An isoleucine on a target strand sat beneath the binder's second helix, in a site shared with several lysines and acidic residues. The target was a fibronectin type III-like domain-containing protein from Erysipelotrichales, and the binder was a 63-residue minibinder.

Target sequence: MYGFGYGLSYSQFEYSKVSLSSKKMSMDTVIEASVIVENKSEYEGVETVQMYINDVVSSVSRPVKELKGIKKITLKPYEKKKVDFIITNEMLKFYRCDMKYDSEAGKFIVYIGHDSLTNNEECFELIK

Starting binder: GVSRRENRRIKREYLKIYDEKHREYLKNEDFEEAEKLNAKLVEFYRSYRSGGDPREFLKEIRQ

Backbone model:
């Protein structure tokens, strides 16, 4: 297949740094997290953009990164697209030791990339 | 329109329902549905920031 396999197998997508609408949020506000994704290749490709969030300090053990958003995009050769996610207080909740499902004030890391191993990160804070 | 206090209450309810559905879609690996729901959240947030009326969004997500 002429050119077909190259686009799907060897497409090179570059991510901008994560852009946050604010570095701080309350229980009643949200943060818009976005990246610009660029297809650096001469072939059209599909990229599945994933957002993960990590709670830097929590009162209980939690998974290091948790998938909180996903968006599939198609990019023509050399095309750039902005991909937006919303970080909400609900996404920061977990079952606490008292079994109440709630969030805790503190620092978090948001990651946006092509998989869970991405290091494209930015910090934000939940203020109570 | 509704009061700012009522708008905040509606927003919190919307986001609660959003999170419940989104978590379930991700758990079930229903990624197409998760993506669609996230797009609606972006639309909701942008409307809300601009002083929009959240009632229609709440009605839609409850379906």
């Amino acid at each position: 297949m002429y050119g077909f396999g190259y686009g799907l197998s060897y497409s090179q997508f570059e991510y901008s740094k994560v852009s946050l609408s604010s570095k701080k949020m309350s229980m009643d506000t949200v943060i818009e997290a976005s990246v610009i994704v660029e297809n650096k290749s001469e072939y059209e490709g599909v990229e599945t953009v994933q957002m993960y969030i990590n709670d830097v300090v929590s009162s209980v053990s939690r998974p290091v990164k948790e998938l909180k958003g996903i968006k599939k995009i198609t990019l023509k050769p050399y095309e750039k697209k902005k991909v937006d996610f919303i970080i909400t207080n609900e996404m920061l909740k977990f079952y606490r030791c008292d079994m109440k499902y709630d969030s805790e004030a503190g620092k978090f890391i948001v990651y946006i990339g092509h998989d869970s191993l991405t290091n494209n990160e930015e910090c934000f804070e939940l203020i109570k | 329109g509704v009061s700012r206090r009522e708008n905040r209450r509606i927003k919190r309810e919307y986001l609660k329902i959003y999170d419940e559905k989104h978590r379930e879609y991700l758990k079930n690996e229903d990624f197409e549905e998760a993506e669609k729901l996230n797009a609606k959240l972006v639309e909701f947030y942008r409307s809300y920031r601009s002083g929009g009326d959240p009632r229609e969004f709440l009605k839609e997500i409850r379906q």

All structures and binding changes here were computed predictions, not experimental observations.

## Step 1: position 35

The swap p.Glu35Asp shortened a helix 2 residue that lay against target Lys71 and Lys72 and hydrogen-bonded to the Lys72 backbone. Predicted call: no real difference. Asp35 rested on target Ile70 and Lys71 and kept the backbone bond, which may explain the tolerance. The starting design remained the running best.

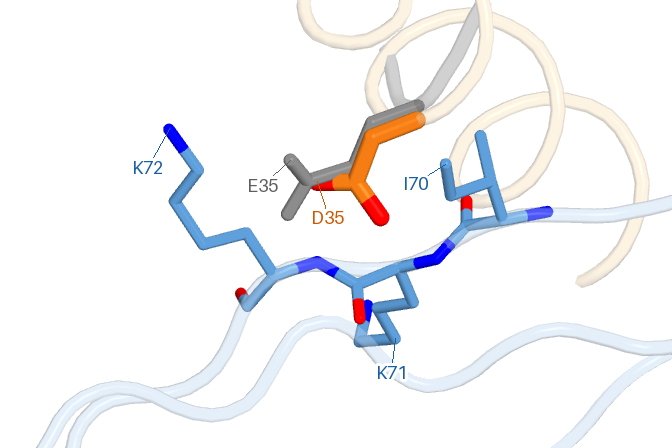
The swap p.Glu35Asp beside target Ile70, Lys71 and Lys72, with the old side chain gray, the new one orange and target residues blue. Throughout, dashed lines are the polar contacts of just the one model drawn; the text counts only contacts that most of the models share.

## Step 2: positions 16 and 38

In helix 1, p.Lys16His replaced a residue that grazed target Glu90; in helix 2, p.Asn38Trp replaced one that brushed target Asp84, Phe85 and Ile86. If both were made, the binder was predicted to bind worse. No reliable placement emerged, and both were dropped. Tryptophan may have crowded the strand, though neither swap was tried alone.

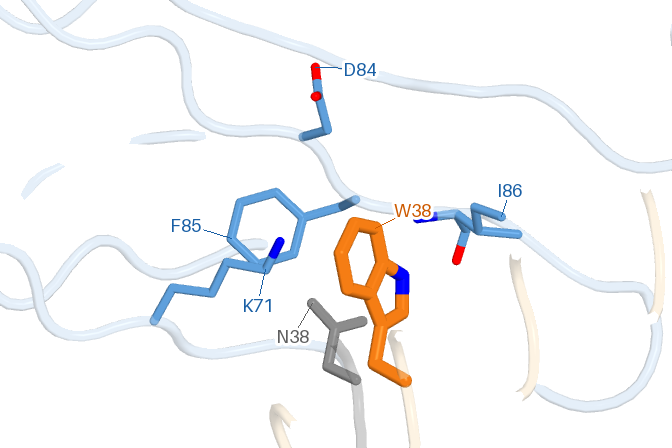
The swap p.Asn38Trp near target Lys71, Asp84, Phe85 and Ile86.

## Step 3: position 46

Binder Arg46, in helix 2, formed salt bridges with target Glu32 and Asp84, close to the like-charged Lys82. Should the binder carry p.Arg46Lys, its affinity was expected to hold roughly steady. Lys46 bridged only Asp84 but escaped Lys82, so loss and relief perhaps cancelled. Arginine stayed.

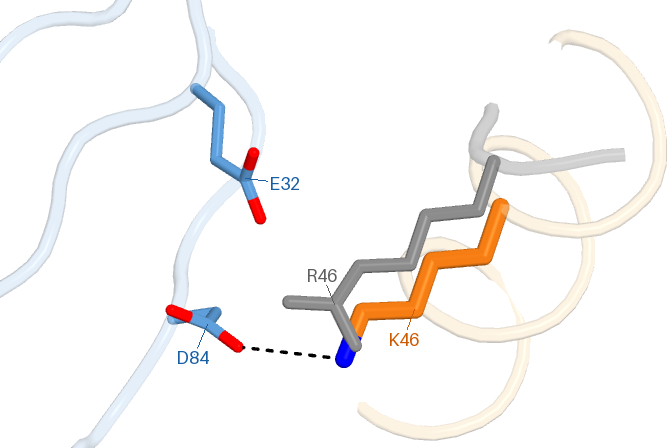
The swap p.Arg46Lys with target Glu32 and Asp84.

## Step 4: positions 12 and 35

Here p.Arg12Tyr replaced the helix 1 salt-bridge partner of target Asp28, and p.Glu35Leu replaced the residue bonded to the target's Lys72 backbone. The computed call was worse. The complex had no dependable geometry, and the pair was discarded. Losing either polar interaction could have been responsible.

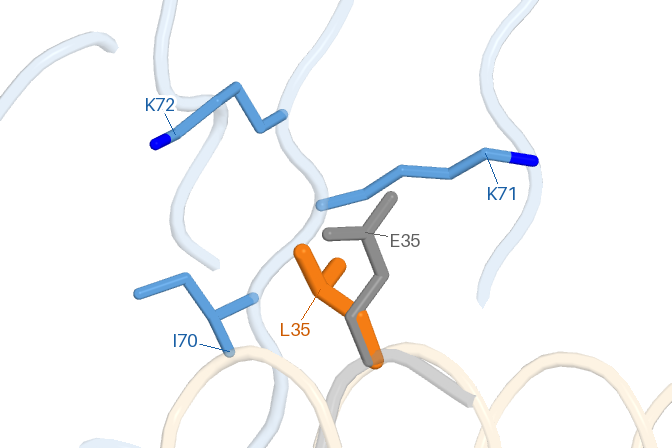
The swap p.Glu35Leu, laid onto the earlier design's pose, with target Ile70, Lys71 and Lys72.

## Step 5: position 26

Binder Leu26, in helix 1, nestled against target Leu67 and Lys68. If p.Leu26Arg was made, modelled binding was weaker. The binder could not be placed with confidence, and leucine stayed. A positive charge probably suited neither the target's leucine nor its lysine.

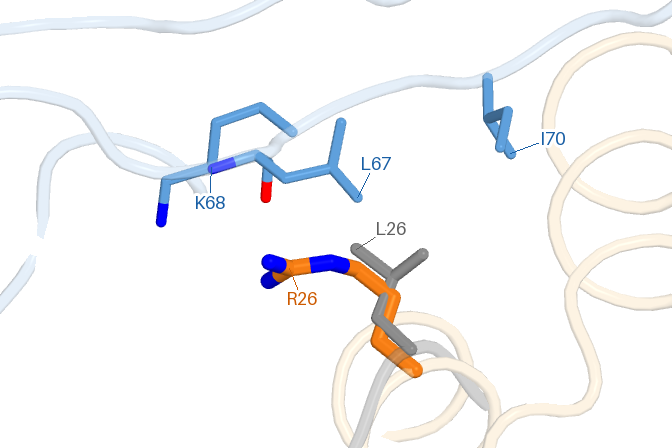
The swap p.Leu26Arg, laid onto the earlier design's pose, with target Leu67, Lys68 and Ile70.

## Step 6: positions 35 and 46

This step paired p.Glu35Asn, at the contact with target Lys71 and Lys72, with p.Arg46Lys, at the bridges to target Glu32 and Asp84. Should the binder carry both, its affinity was predicted to fall. Its placement became uncertain, and neither was kept. Since Lys46 alone had been tolerated, suspicion fell on Asn35 or the combination.

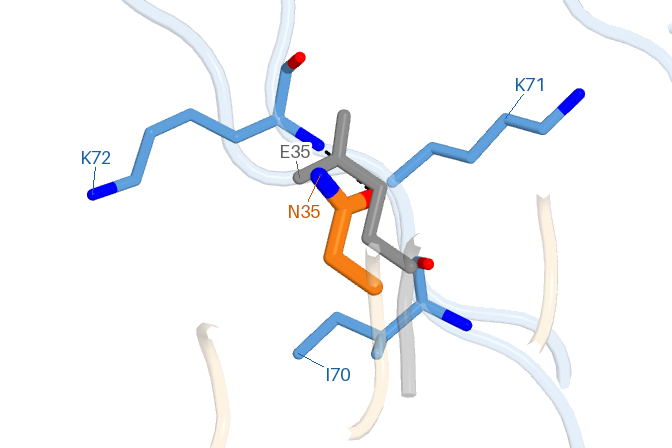
The swap p.Glu35Asn with target Ile70, Lys71 and Lys72.

## Step 7: position 12

The swap p.Arg12His changed the residue salt-bridged to target Asp28. Predicted call: about the same. His12 hydrogen-bonded to Asp28 instead, suggesting that a polar partner sufficed without a full charge. The running best was unchanged.

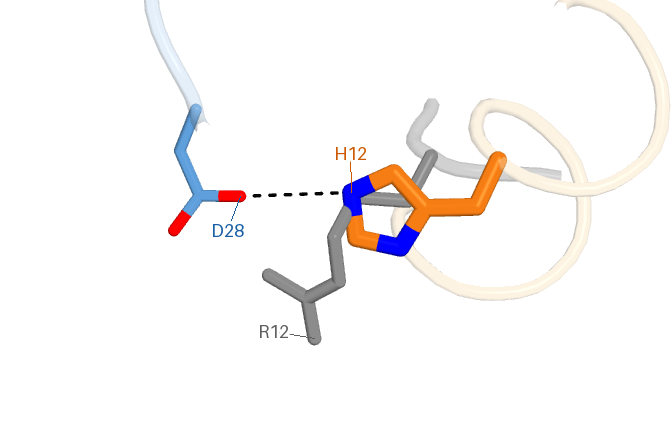
The swap p.Arg12His facing target Asp28.

## Step 8: position 35

The swap p.Glu35Gln removed the charge beside target Lys71 and Lys72. If it was made, the binder was expected to bind about equally well. Gln35 still touched Lys71 and bonded to the Lys72 backbone, so that bond seemed to matter more than charge. Glutamate stayed.

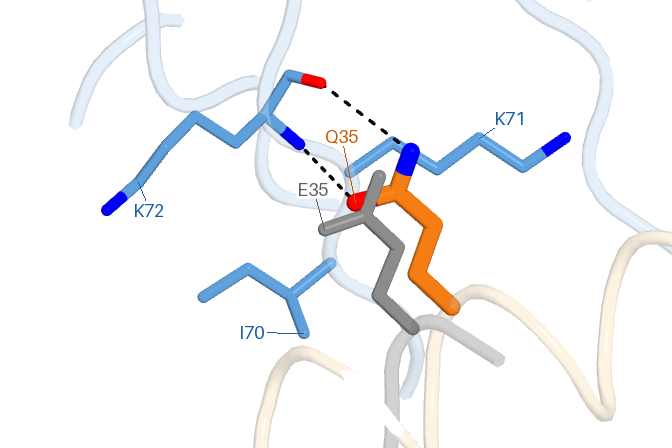
The swap p.Glu35Gln with target Ile70, Lys71 and Lys72.

## Step 9: position 11

Binder Lys11, in helix 1, hydrogen-bonded to the backbone of target Asp28. Should the binder carry p.Lys11Phe, its predicted affinity rose. Phe11 settled against target Val30, and covering that nonpolar side chain plausibly outweighed an exposed hydrogen bond. This became the running best.

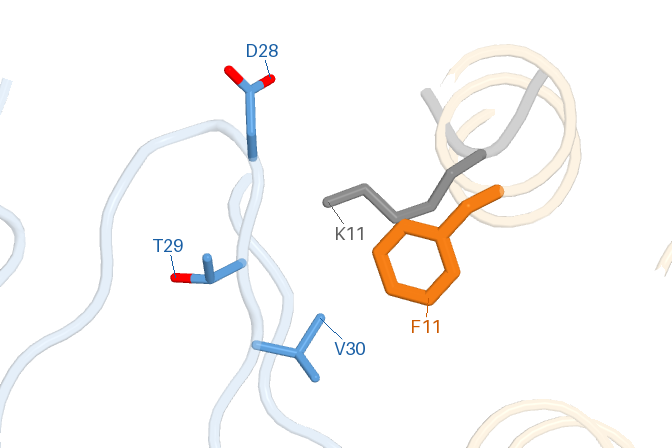
The swap p.Lys11Phe near target Asp28, Thr29 and Val30.

## Step 10: position 39

The swap p.Ala39Asp changed a helix 2 residue that scarcely reached target Lys71. Computed call: better. Asp39 lay against Lys71 and formed a salt bridge with it, the likely source of the gain, while binder Asp19 gained a hydrogen bond to target Thr88. The swap joined Phe11 in the running best.

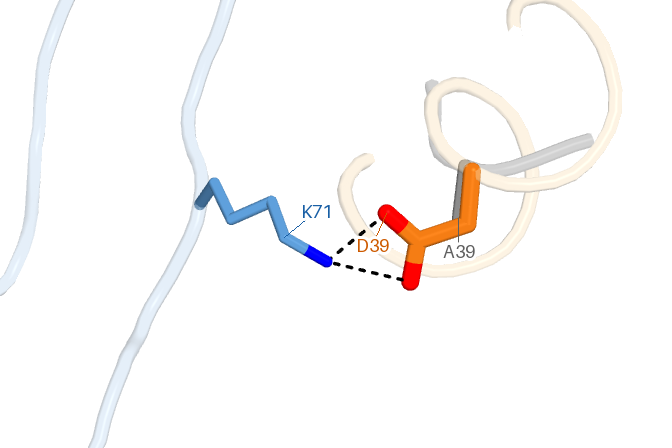
The swap p.Ala39Asp facing target Lys71.

## Step 11: position 38

By now binder Asn38 hydrogen-bonded to the backbone of target Asp84 and touched Phe85. If p.Asn38Phe was made, the binder was predicted to bind far worse. Phe38 still met Phe85, but the backbone bond vanished, as did binder contacts with target Val30, Thr88 and Lys68. As the tryptophan variant had hinted, this spot seemed to need something small and polar. Asparagine stayed.

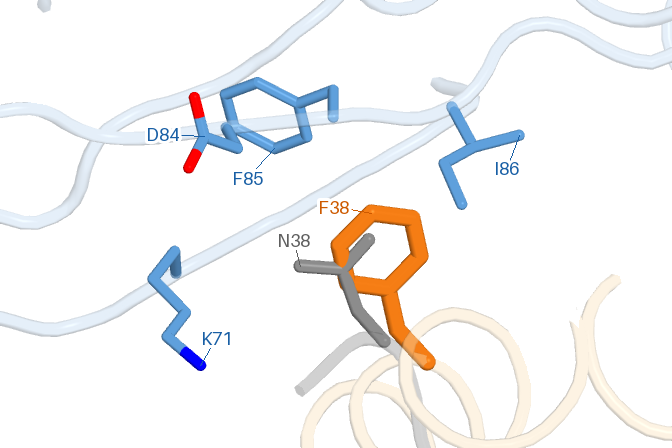
The swap p.Asn38Phe with target Lys71, Asp84, Phe85 and Ile86.

## Step 12: position 45

Binder Tyr45, in helix 2, covered target Val30 and Ile86. Should the binder carry p.Tyr45Met, its affinity was expected to drop. Met45 reached the same residues, but binder Phe11 lost target Val30 and binder Asn38 lost target Phe85. A flexible chain may have supported this patch less well than a ring. The swap was dropped.

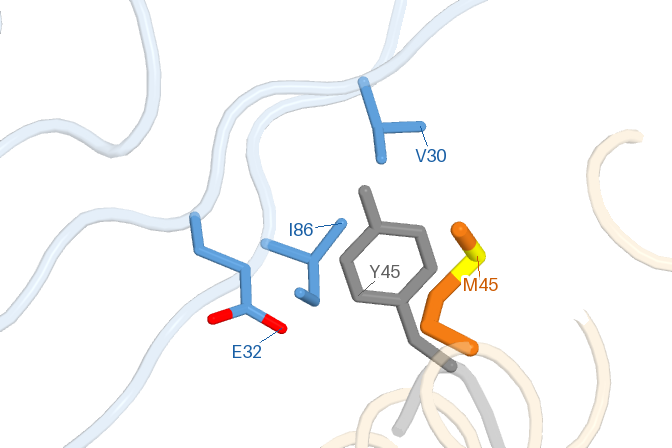
The swap p.Tyr45Met with target Val30, Glu32 and Ile86.

## Step 13: positions 11 and 31

The swap p.Phe11Ile replaced the ring on target Val30, and p.Phe31Leu replaced the helix 2 ring on target Ile70. Predicted call: far worse. Ile11 made no lasting target contact, while Leu31 still touched Ile70. The smaller side chains probably covered less nonpolar surface, but their effects could not be separated. Both phenylalanines stayed.

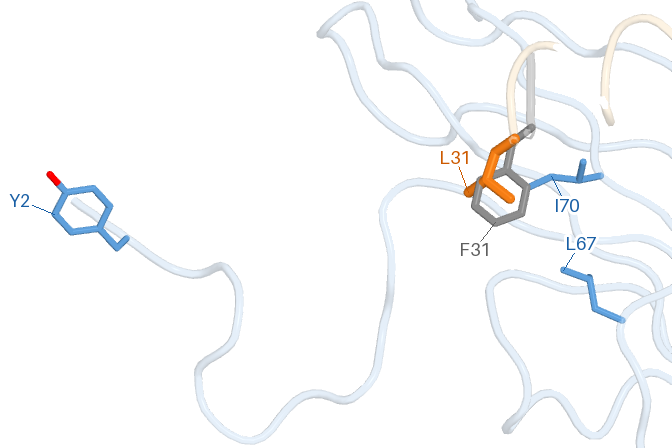
The swap p.Phe31Leu with target Tyr2, Leu67 and Ile70.

## Step 14: position 41

Binder Leu41, in helix 2, leaned on target Ile86. If p.Leu41Ala was made, modelled binding improved. Ala41 still touched Ile86; binder Tyr18 now reached target Ile86 and Thr88, and binder Val42 reached target Phe85. Less bulk perhaps let the helices reseat, although binder Tyr45 lost Ile86 and binder Arg49 lost its bridge to target Glu32. Ala41 entered the running best.

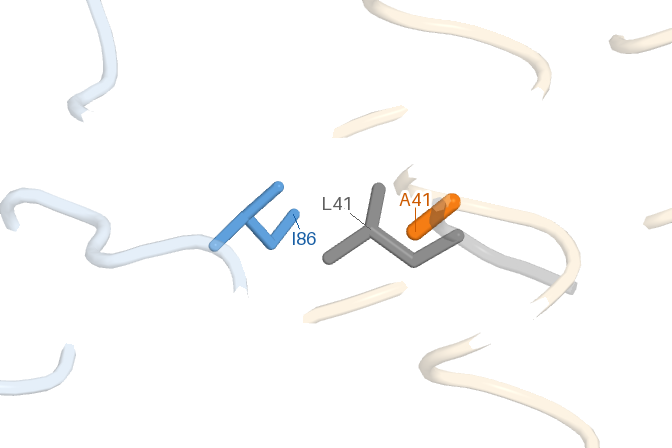
The swap p.Leu41Ala over target Ile86.

## Step 15: positions 18 and 45

The swaps p.Tyr18Phe and p.Tyr45Phe each removed a hydroxyl, from the helix 1 ring on target Ile86 and Thr88 and the helix 2 ring now on target Val30 and Glu32. Should the binder carry both, its affinity was predicted to rise. Phe18 lay on target Thr88 and Met91, Phe45 lay on Val30 and Ile86, and binder Arg49 regained Glu32. Plain rings may have suited these largely nonpolar surfaces, but neither swap could be credited alone. Both were carried forward.

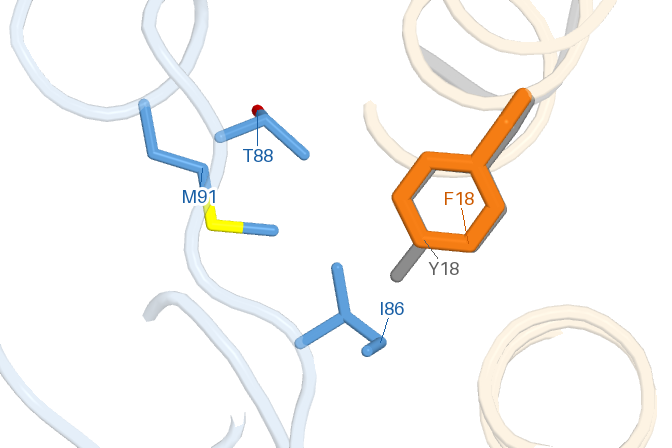
The swap p.Tyr18Phe with target Ile86, Thr88 and Met91.

## Step 16: positions 23 and 26

In helix 1, p.Arg23Glu reversed a charge by then bridged to target Glu90, and p.Leu26Ala trimmed the residue on target Leu67 and Lys68. Computed call: far worse. Neither new residue held a stable target contact. Charge repulsion, lost packing or both could explain it, and the pair was discarded.

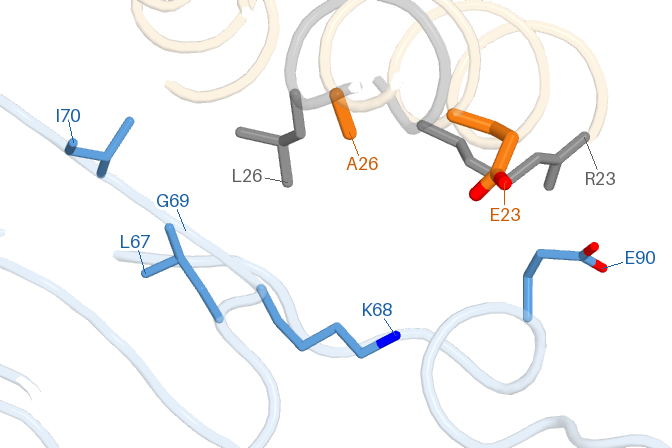
The swaps p.Leu26Ala and p.Arg23Glu with target Leu67, Lys68, Gly69, Ile70 and Glu90.

## The overall best

The best design came from step 15 and carried p.Lys11Phe, p.Tyr18Phe, p.Ala39Asp, p.Leu41Ala and p.Tyr45Phe. It was predicted to bind far better than the start, with a confidently modelled interface.

Final binder: GVSRRENRRIFREYLKIFDEKHREYLKNEDFEEAEKLNDKAVEFFRSYRSGGDPREFLKEIRQ

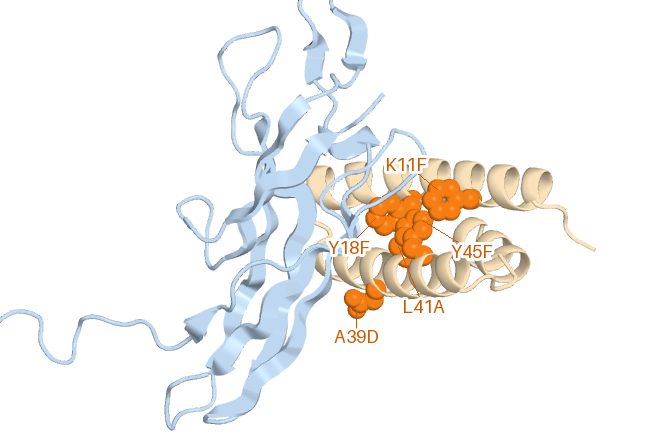
The whole final complex, with the target pale blue, the binder pale orange and side chains that differ from the start as orange spheres.

## What this target wants

The predictions favored nonpolar cover, with binder Phe45, Val42 and Leu15 over the target's Val30 and Ile86 patch, Phe18 on target Thr88 and Met91, and Leu26 and Phe31 along target Leu67 to Ile70. They preferred a small residue at binder position 41 and phenylalanine at 11, although Phe11 had no steady target contact in the final model, leaving its benefit partly unexplained.

They also favored hydrogen bonds to the target backbone from binder Asn38 and position 35, where glutamate, aspartate and glutamine all served. Complementary charges completed the interface: binder Asp39 faced target Lys71, Arg12 faced Asp28, Arg23 faced Glu90, and Arg46 and Arg49 faced the acidic patch of Glu32 and Asp84. Histidine at 12 and lysine at 46 were each tolerated.

The predictions argued against a bulky aromatic at binder position 38, arginine at 26 and methionine at 45. On the weaker evidence of paired swaps, they also discouraged shrinking the hydrophobic residues at 11, 26 and 31, reversing the charge at 23, tyrosine at 12, and leucine or asparagine at 35.